Fitting a minibinder to 6-carboxy-5,6,7,8-tetrahydropterin synthase

The surface this binder covers is a patch of beta strands bordered by loops, where small polar side chains and exposed backbone lie beside aromatic rings. It belongs to a bacterial enzyme, 6-carboxy-5,6,7,8-tetrahydropterin synthase. All the structures and binding outcomes here come from computation, not measurement.

Target: MMQQIYPSIDHPYTFELNKDFNFSAAHYIPAPEAGKCMRTHGHTYFVNLTIGGDALDDTGFLINFSHLKALIHDQFDHYLLNDLPLFEGKSPSTEVVAQTIYEIVENHLAELPHNPKCLQVFLRETPSSYVVYRPKRVKEHK

Starting minibinder, 86 residues: RDLSKYKITLSDGHEYLTKSGKIAYLGTLMVELPDGKFKIFEMYYFEDDNAEENAKELAKEYEDAEVNYSKDYGYFLLVIEYDKNF

Here is the predicted structure of the unmutated complex.
Amino acid sequence: MMQQIYPSIDHPYTFELNKDFNFSAAHYIPAPEAGKCMRTHGHTYFVNLTIGGDALDDTGFLINFSHLKALIHDQFDHYLLNDLPLFEGKSPSTEVVAQTIYEIVENHLAELPHNPKCLQVFLRETPSSYVVYRPKRVKEHK
Amino acid sequence: RDLSKYKITLSDGHEYLTKSGKIAYLGTLMVELPDGKFKIFEMYYFEDDNAEENAKELAKEYEDAEVNYSKDYGYFLLVIEYDKNF
């Protein structure tokens, strides 16, 4: 596996964790204008999850790497994404999948008392194509 | 296993450096089934003239992987750990 370089994030957290993994899945884009993308086709997706936080749990982890991988991988790997309830009524484009991954991770992290946060999802669909999803910052106005 | 009776589609593969220093491409093989459903497998392919030998060598890194051949794609390593009965 060739090493990936991910966009860096400017943030104030003491710890930053990055976890790479991949999964293989199929999808199609259910729209007449999508052309060839309307046909079911597969990809090996590469994911990087960037997690931040100021505190560790009782075992000294910001989050367990294997648990983080399993949270996403086991739901998507070897599935047709369009059939998953997560994508009901949606076209599982790279952008939608990346946003969905963010939501799954953040919902899980919200259950943890030491308050880790998902800062970024990197999702590579092909050797030449990737998406970066970050939660939108609400600018403070005075 | 005999894939010649199915329509198969190979994704663009990501470069993977094997332990022996060979460049493989990690991709996804999609196999169309007669009922209109699909099976999806991890797979590695090679772009050089030694694909069969390279696939056999990489197979040693997996518990359940098979060297396969197709006319359109040549020799490749099919990872079947997910669905051994396909």

Each mutant is compared with the working design, meaning the best one so far. Mutations are always in the binder.

Q: Which is predicted to bind more tightly, the M30K/E42Q mutant or the starting design?

A: The starting design, by far. Its Met30, on strand 3, rests against target Thr40 and His41, while Glu42, on strand 4, grazes target Asn22, Ser24 and His78. The mutant cannot be placed reliably. A charge at position 30 may spoil the packing, but either mutation could be responsible.

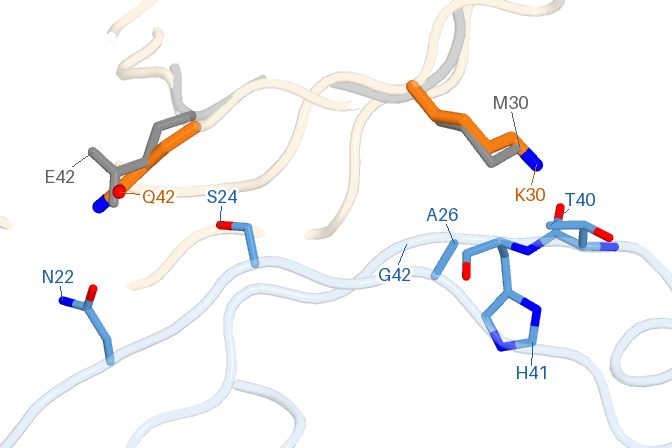
M30K and E42Q overlaid on the earlier pose near target Ser24, Thr40 and His41, with old side chains gray, new ones orange and target residues blue. Only one of the repeated predictions is pictured each time, with dashes for its possible hydrogen bonds; a bond that most other predictions lack is treated as absent in the text.

Q: Is predicted binding preserved, improved or reduced by D12E with H14F?

A: Improved, and both join the working design. Loop residue 12 touches target Pro127 either way. On strand 2, Phe14 gives up histidine's hydrogen bond to the target Thr44 backbone, keeps the packing against Thr44, Phe46, Arg124, Thr126 and Pro127, and adds Met2. This patch may prefer a nonpolar ring, though neither mutation is tested alone.

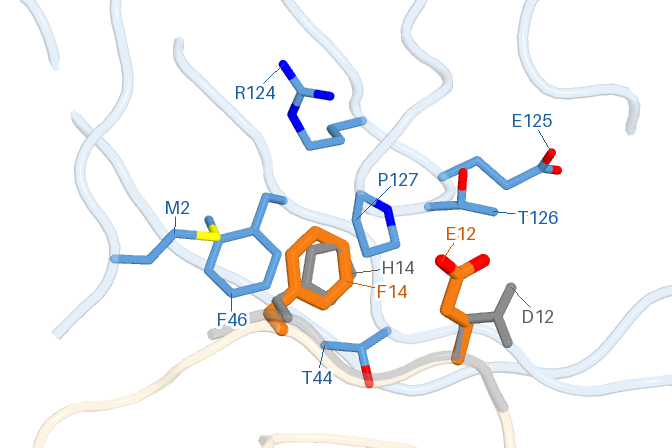
D12E and H14F with target Met2, Thr44, Phe46 and Pro127.

Q: Would the predictions prefer F38V to the working design?

A: Yes, so it is kept. On strand 4, Phe38 leans on target Thr40, whereas Val38 meets target Leu80. Pairing two aliphatic side chains plausibly gives a better hydrophobic fit.

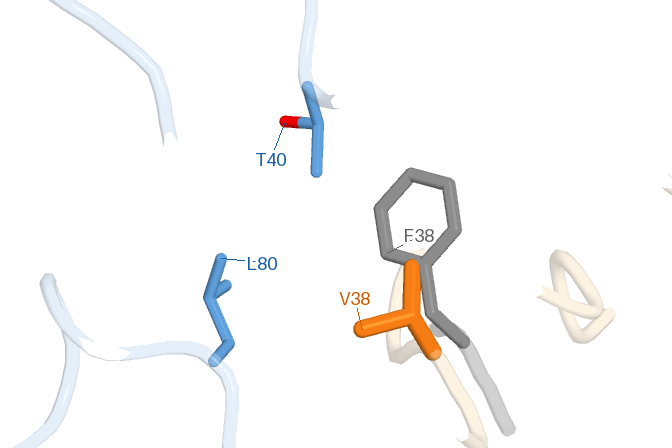
F38V with target Thr40 and Leu80.

Q: True or false: F14Y with L26I is expected to favor binding.

A: False; the pair does far worse. Phe14 normally nestles by target Phe46 and Pro127, and strand 3's Leu26 lies against target Thr44, but the mutant has no dependable docked position. The added hydroxyl might not fit, or isoleucine's branch might crowd the strand.

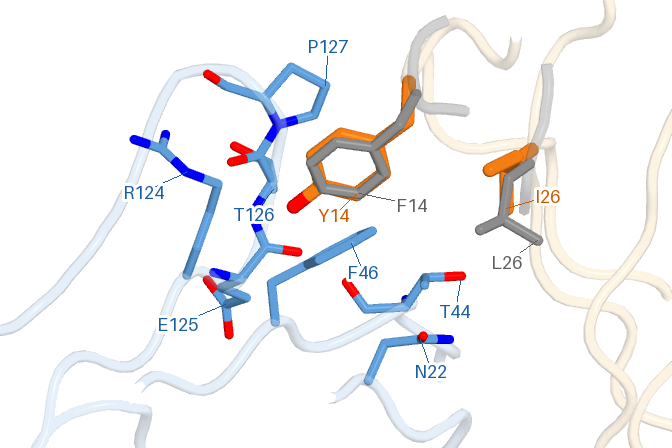
F14Y and L26I overlaid on the earlier pose near target Thr44, Phe46 and Pro127.

Q: Between M30T and the working design, which has the tighter modelled binding?

A: The working design. Thr30 trades methionine's packing against target Thr40 and His41 for a hydrogen bond to the Gly42 backbone. Binder Phe14, Leu26 and Gly27 all lose contacts with target Thr44, and new contacts from binder Ile8 and Thr9 apparently fail to compensate.

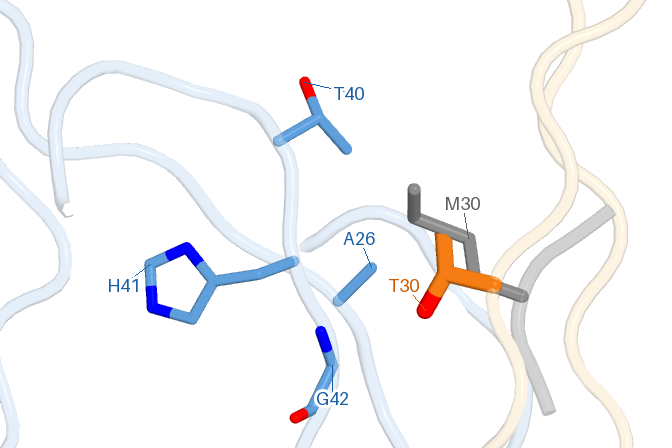
M30T with target Thr40, His41 and Gly42.

Q: Does M30V preserve, improve or reduce computed binding?

A: It improves it and is carried forward. Val30 keeps target His41 and exchanges Thr40 for Ala26, although binder Gly27 loses its hydrogen bond to target Thr44. Valine and threonine are similar in shape, so their opposite outcomes suggest that this spot rewards nonpolar character.

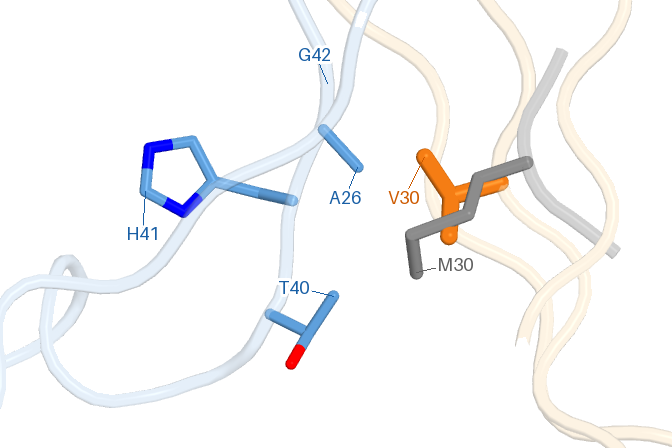
M30V with target Ala26, Thr40 and His41.

Q: Would F14V be the better choice for engaging the target?

A: No, its predicted binding is much weaker. The phenylalanine ring spans target Thr44, Phe46, Arg124, Thr126 and Pro127, while valine only brushes Met2. It seems too short to fill the space.

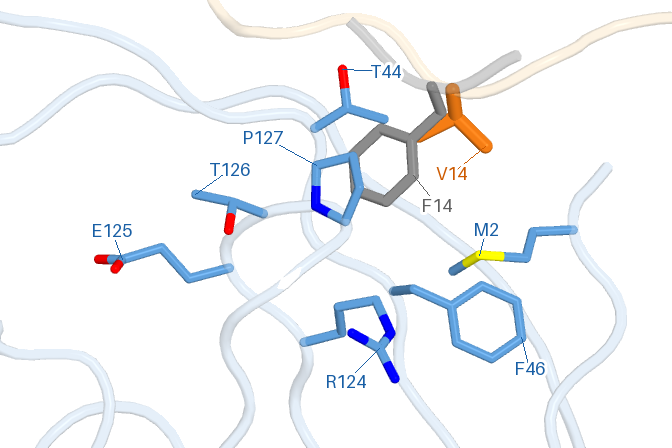
F14V with target Met2, Phe46, Arg124 and Pro127.

Q: True or false: T28H with I40M strengthens modelled binding.

A: False; it weakens sharply. On strand 3, His28 retains hydrogen bonds to target His43 and Thr44 but loses threonine's bond to Ser24. On strand 4, Met40 keeps target Ala25 and Ala26 and reaches Gly42, but leaves Ser24, His78 and Tyr79. The binder shifts, perhaps to accommodate one or both longer side chains.

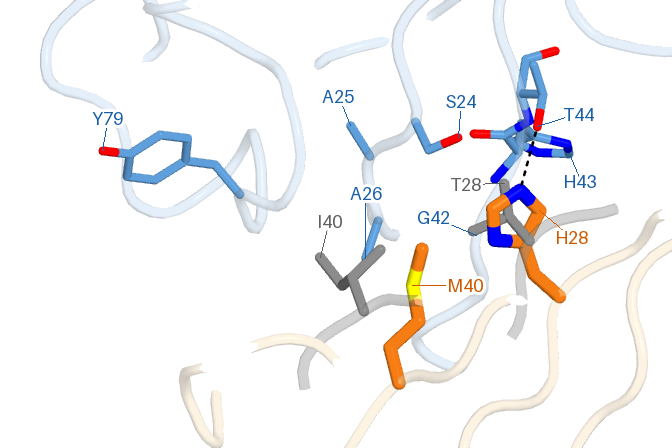
T28H and I40M with target Ser24, Ala26, His43 and Thr44.

Q: Compare Y82L with the working design: which is predicted to hold the target more tightly?

A: The mutant, which becomes the working design. Loop residue Tyr82 hydrogen-bonds to target Asp77 and touches His78, yet Leu82 makes no lasting contact. The benefit may be indirect: binder Glu42 no longer sits near the like charge of target Asp77, and binder Gly27 regains its backbone hydrogen bond to target Thr44.

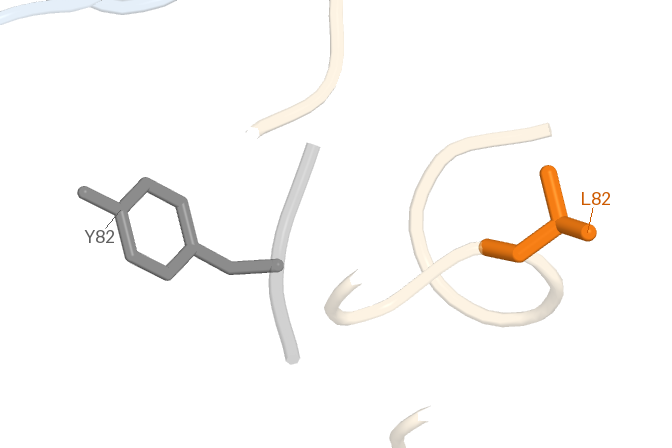
Y82L, with the earlier binder overlaid on the new pose.

Q: After I40Q, is expected binding the same, better or worse?

A: Far worse. Ile40 fits among target Ser24, Ala25, Ala26, His78 and Tyr79, and with glutamine no convincing complex emerges. A polar amide is probably a poor match for those methyl groups and rings.

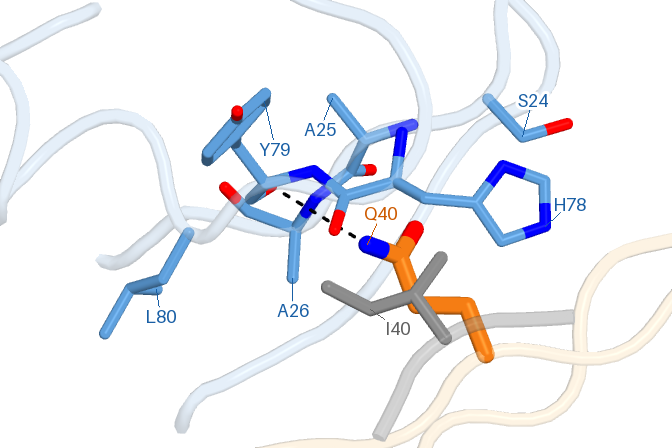
I40Q with target Ala25, Ala26, His78 and Tyr79.

Q: Would E15M be preferred over the working design?

A: No, it is predicted to bind less well. Glu15, on strand 2, has no persistent target contact, and methionine only skims target Met2. Binder Val38 loses target Leu80, but the local contacts offer no clear explanation.

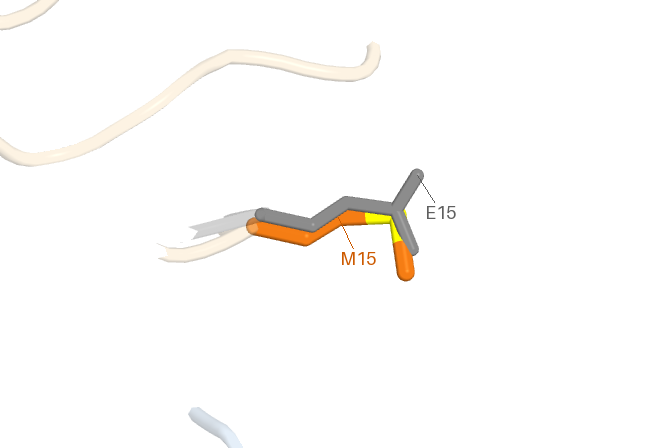
E15M on the binder.

Q: True or false: T28S helps predicted binding.

A: False; it hurts greatly. Thr28 hydrogen-bonds to target Ser24, His43 and Thr44, whereas Ser28 bonds only to the target Gly42 backbone in a shifted complex. Serine keeps the hydroxyl, so threonine's methyl group may be what holds it in position.

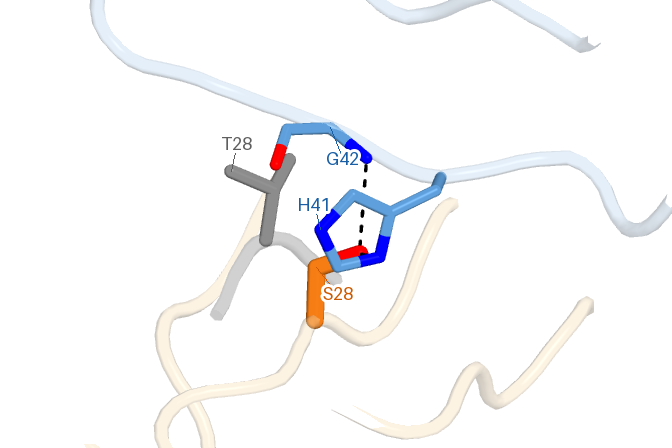
T28S near target His41 and Gly42, with the earlier binder overlaid on the new pose.

Q: Which has the higher computed affinity, E42D or the working design?

A: Neither; they look equivalent, and Glu42 stays. The shorter Asp42 turns a glancing contact with target Ser24 into a hydrogen bond, while binder Ile40 loses its packing against target Ser24 and Ala25. The effects may cancel.

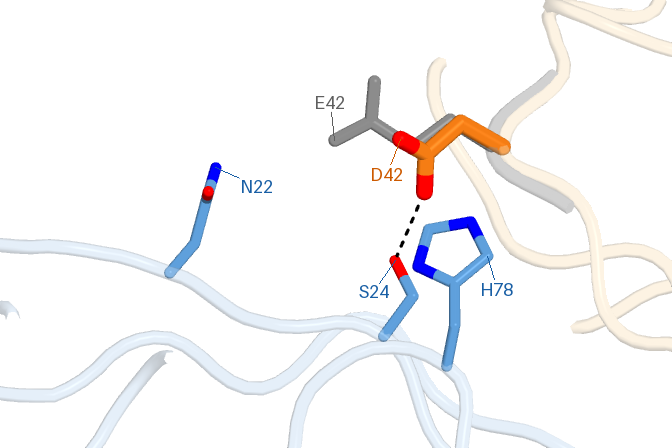
E42D with target Asn22, Ser24 and His78.

Q: Is modelled binding preserved, improved or reduced following S11T?

A: Greatly reduced. Loop residue Ser11 lightly touches target Gly42, His43 and Thr44, while Thr11 presses against Gly42 and bonds to its backbone. Binder Phe14 and Gly27 lose contacts with target Thr44, and binder Thr28 loses its bond to target Ser24. The extra methyl may nudge the central contacts apart.

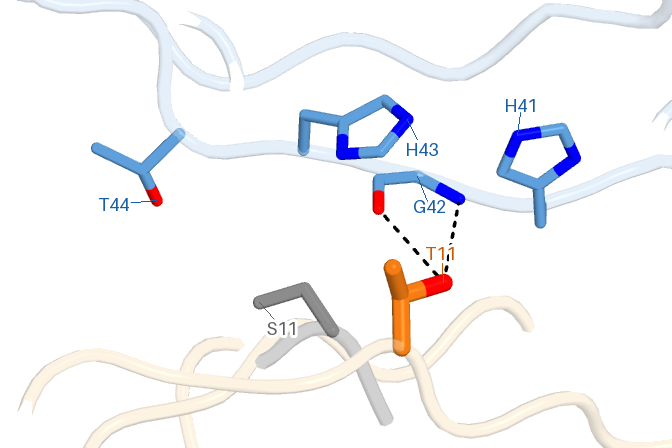
S11T with target Gly42, His43 and Thr44.

Q: Would the predictions choose Y16V with I40T over the working design?

A: No, the mutant is worse. Position 16, on strand 2, hardly reaches target Met1 either way. Thr40 keeps target Ala25, Ala26 and His78 and adds hydrogen bonding to His78, but loses Ser24 and Tyr79. Reduced packing could explain this, though Y16V may contribute.

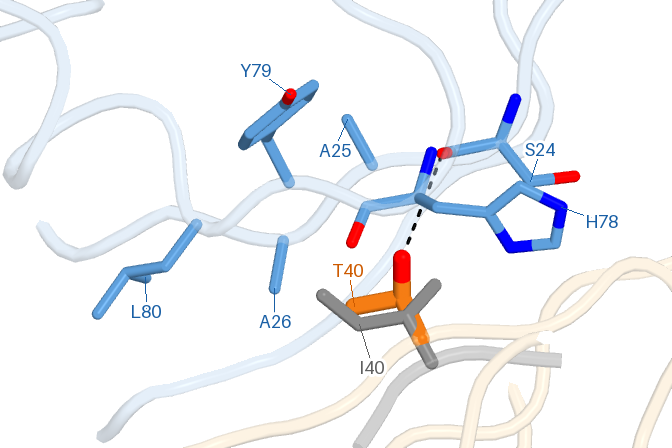
I40T with target Ser24, Ala26, His78 and Tyr79.

Q: True or false: T28A is expected to favor binding.

A: False, and the loss is large. Ala28 still touches target Gly42 and His43, but threonine's hydrogen bonds are gone. Packing alone appears insufficient here.

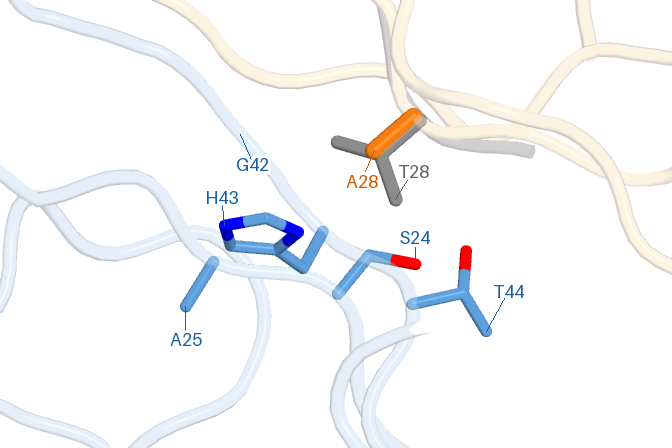
T28A with target Ser24, Gly42, His43 and Thr44.

Q: Which is modelled to bind more tightly, T28N or the working design?

A: The working design, by a wide margin. Asn28 still hydrogen-bonds to target Thr44, but not to Ser24 or the His43 backbone, and binder Phe14 and Gly27 lose their hold on Thr44. An amide apparently cannot reproduce threonine's geometry.

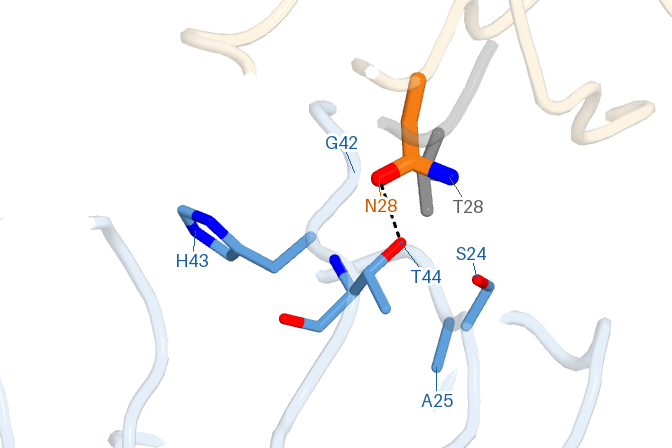
T28N with target Ser24, Gly42, His43 and Thr44.

The best design overall carries D12E, H14F, M30V, F38V and Y82L. It is predicted to bind far better than the start, with a confidently modelled interface.

Final design: RDLSKYKITLSEGFEYLTKSGKIAYLGTLVVELPDGKVKIFEMYYFEDDNAEENAKELAKEYEDAEVNYSKDYGYFLLVIELDKNF

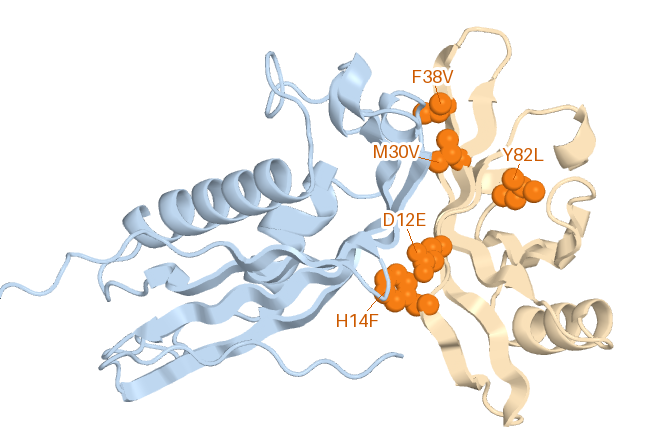
The final complex, with the target pale blue, the binder pale orange and side chains that differ from the start as orange spheres.

The predictions favor an interface carried by binder positions 14, 28 and 40. Position 28 wants threonine, hydrogen-bonding to target Ser24, His43 and Thr44, supported by the backbone of binder Gly27. Serine, alanine and asparagine each fall far short. Position 14 suits a phenylalanine ring spread against target Phe46, Pro127 and their neighbors, and position 40 suits isoleucine, reaching from target Ala25 and Ala26 to His78 and Tyr79.

Around that core, the predictions favor valine at 30 and 38 and leucine at 82, although of these only Val38 keeps a steady contact in the final model. They argue against shrinking residue 14, making 30 or 40 polar, or enlarging 11, and against adding a hydrogen bond at the cost of the central contacts with target Thr44.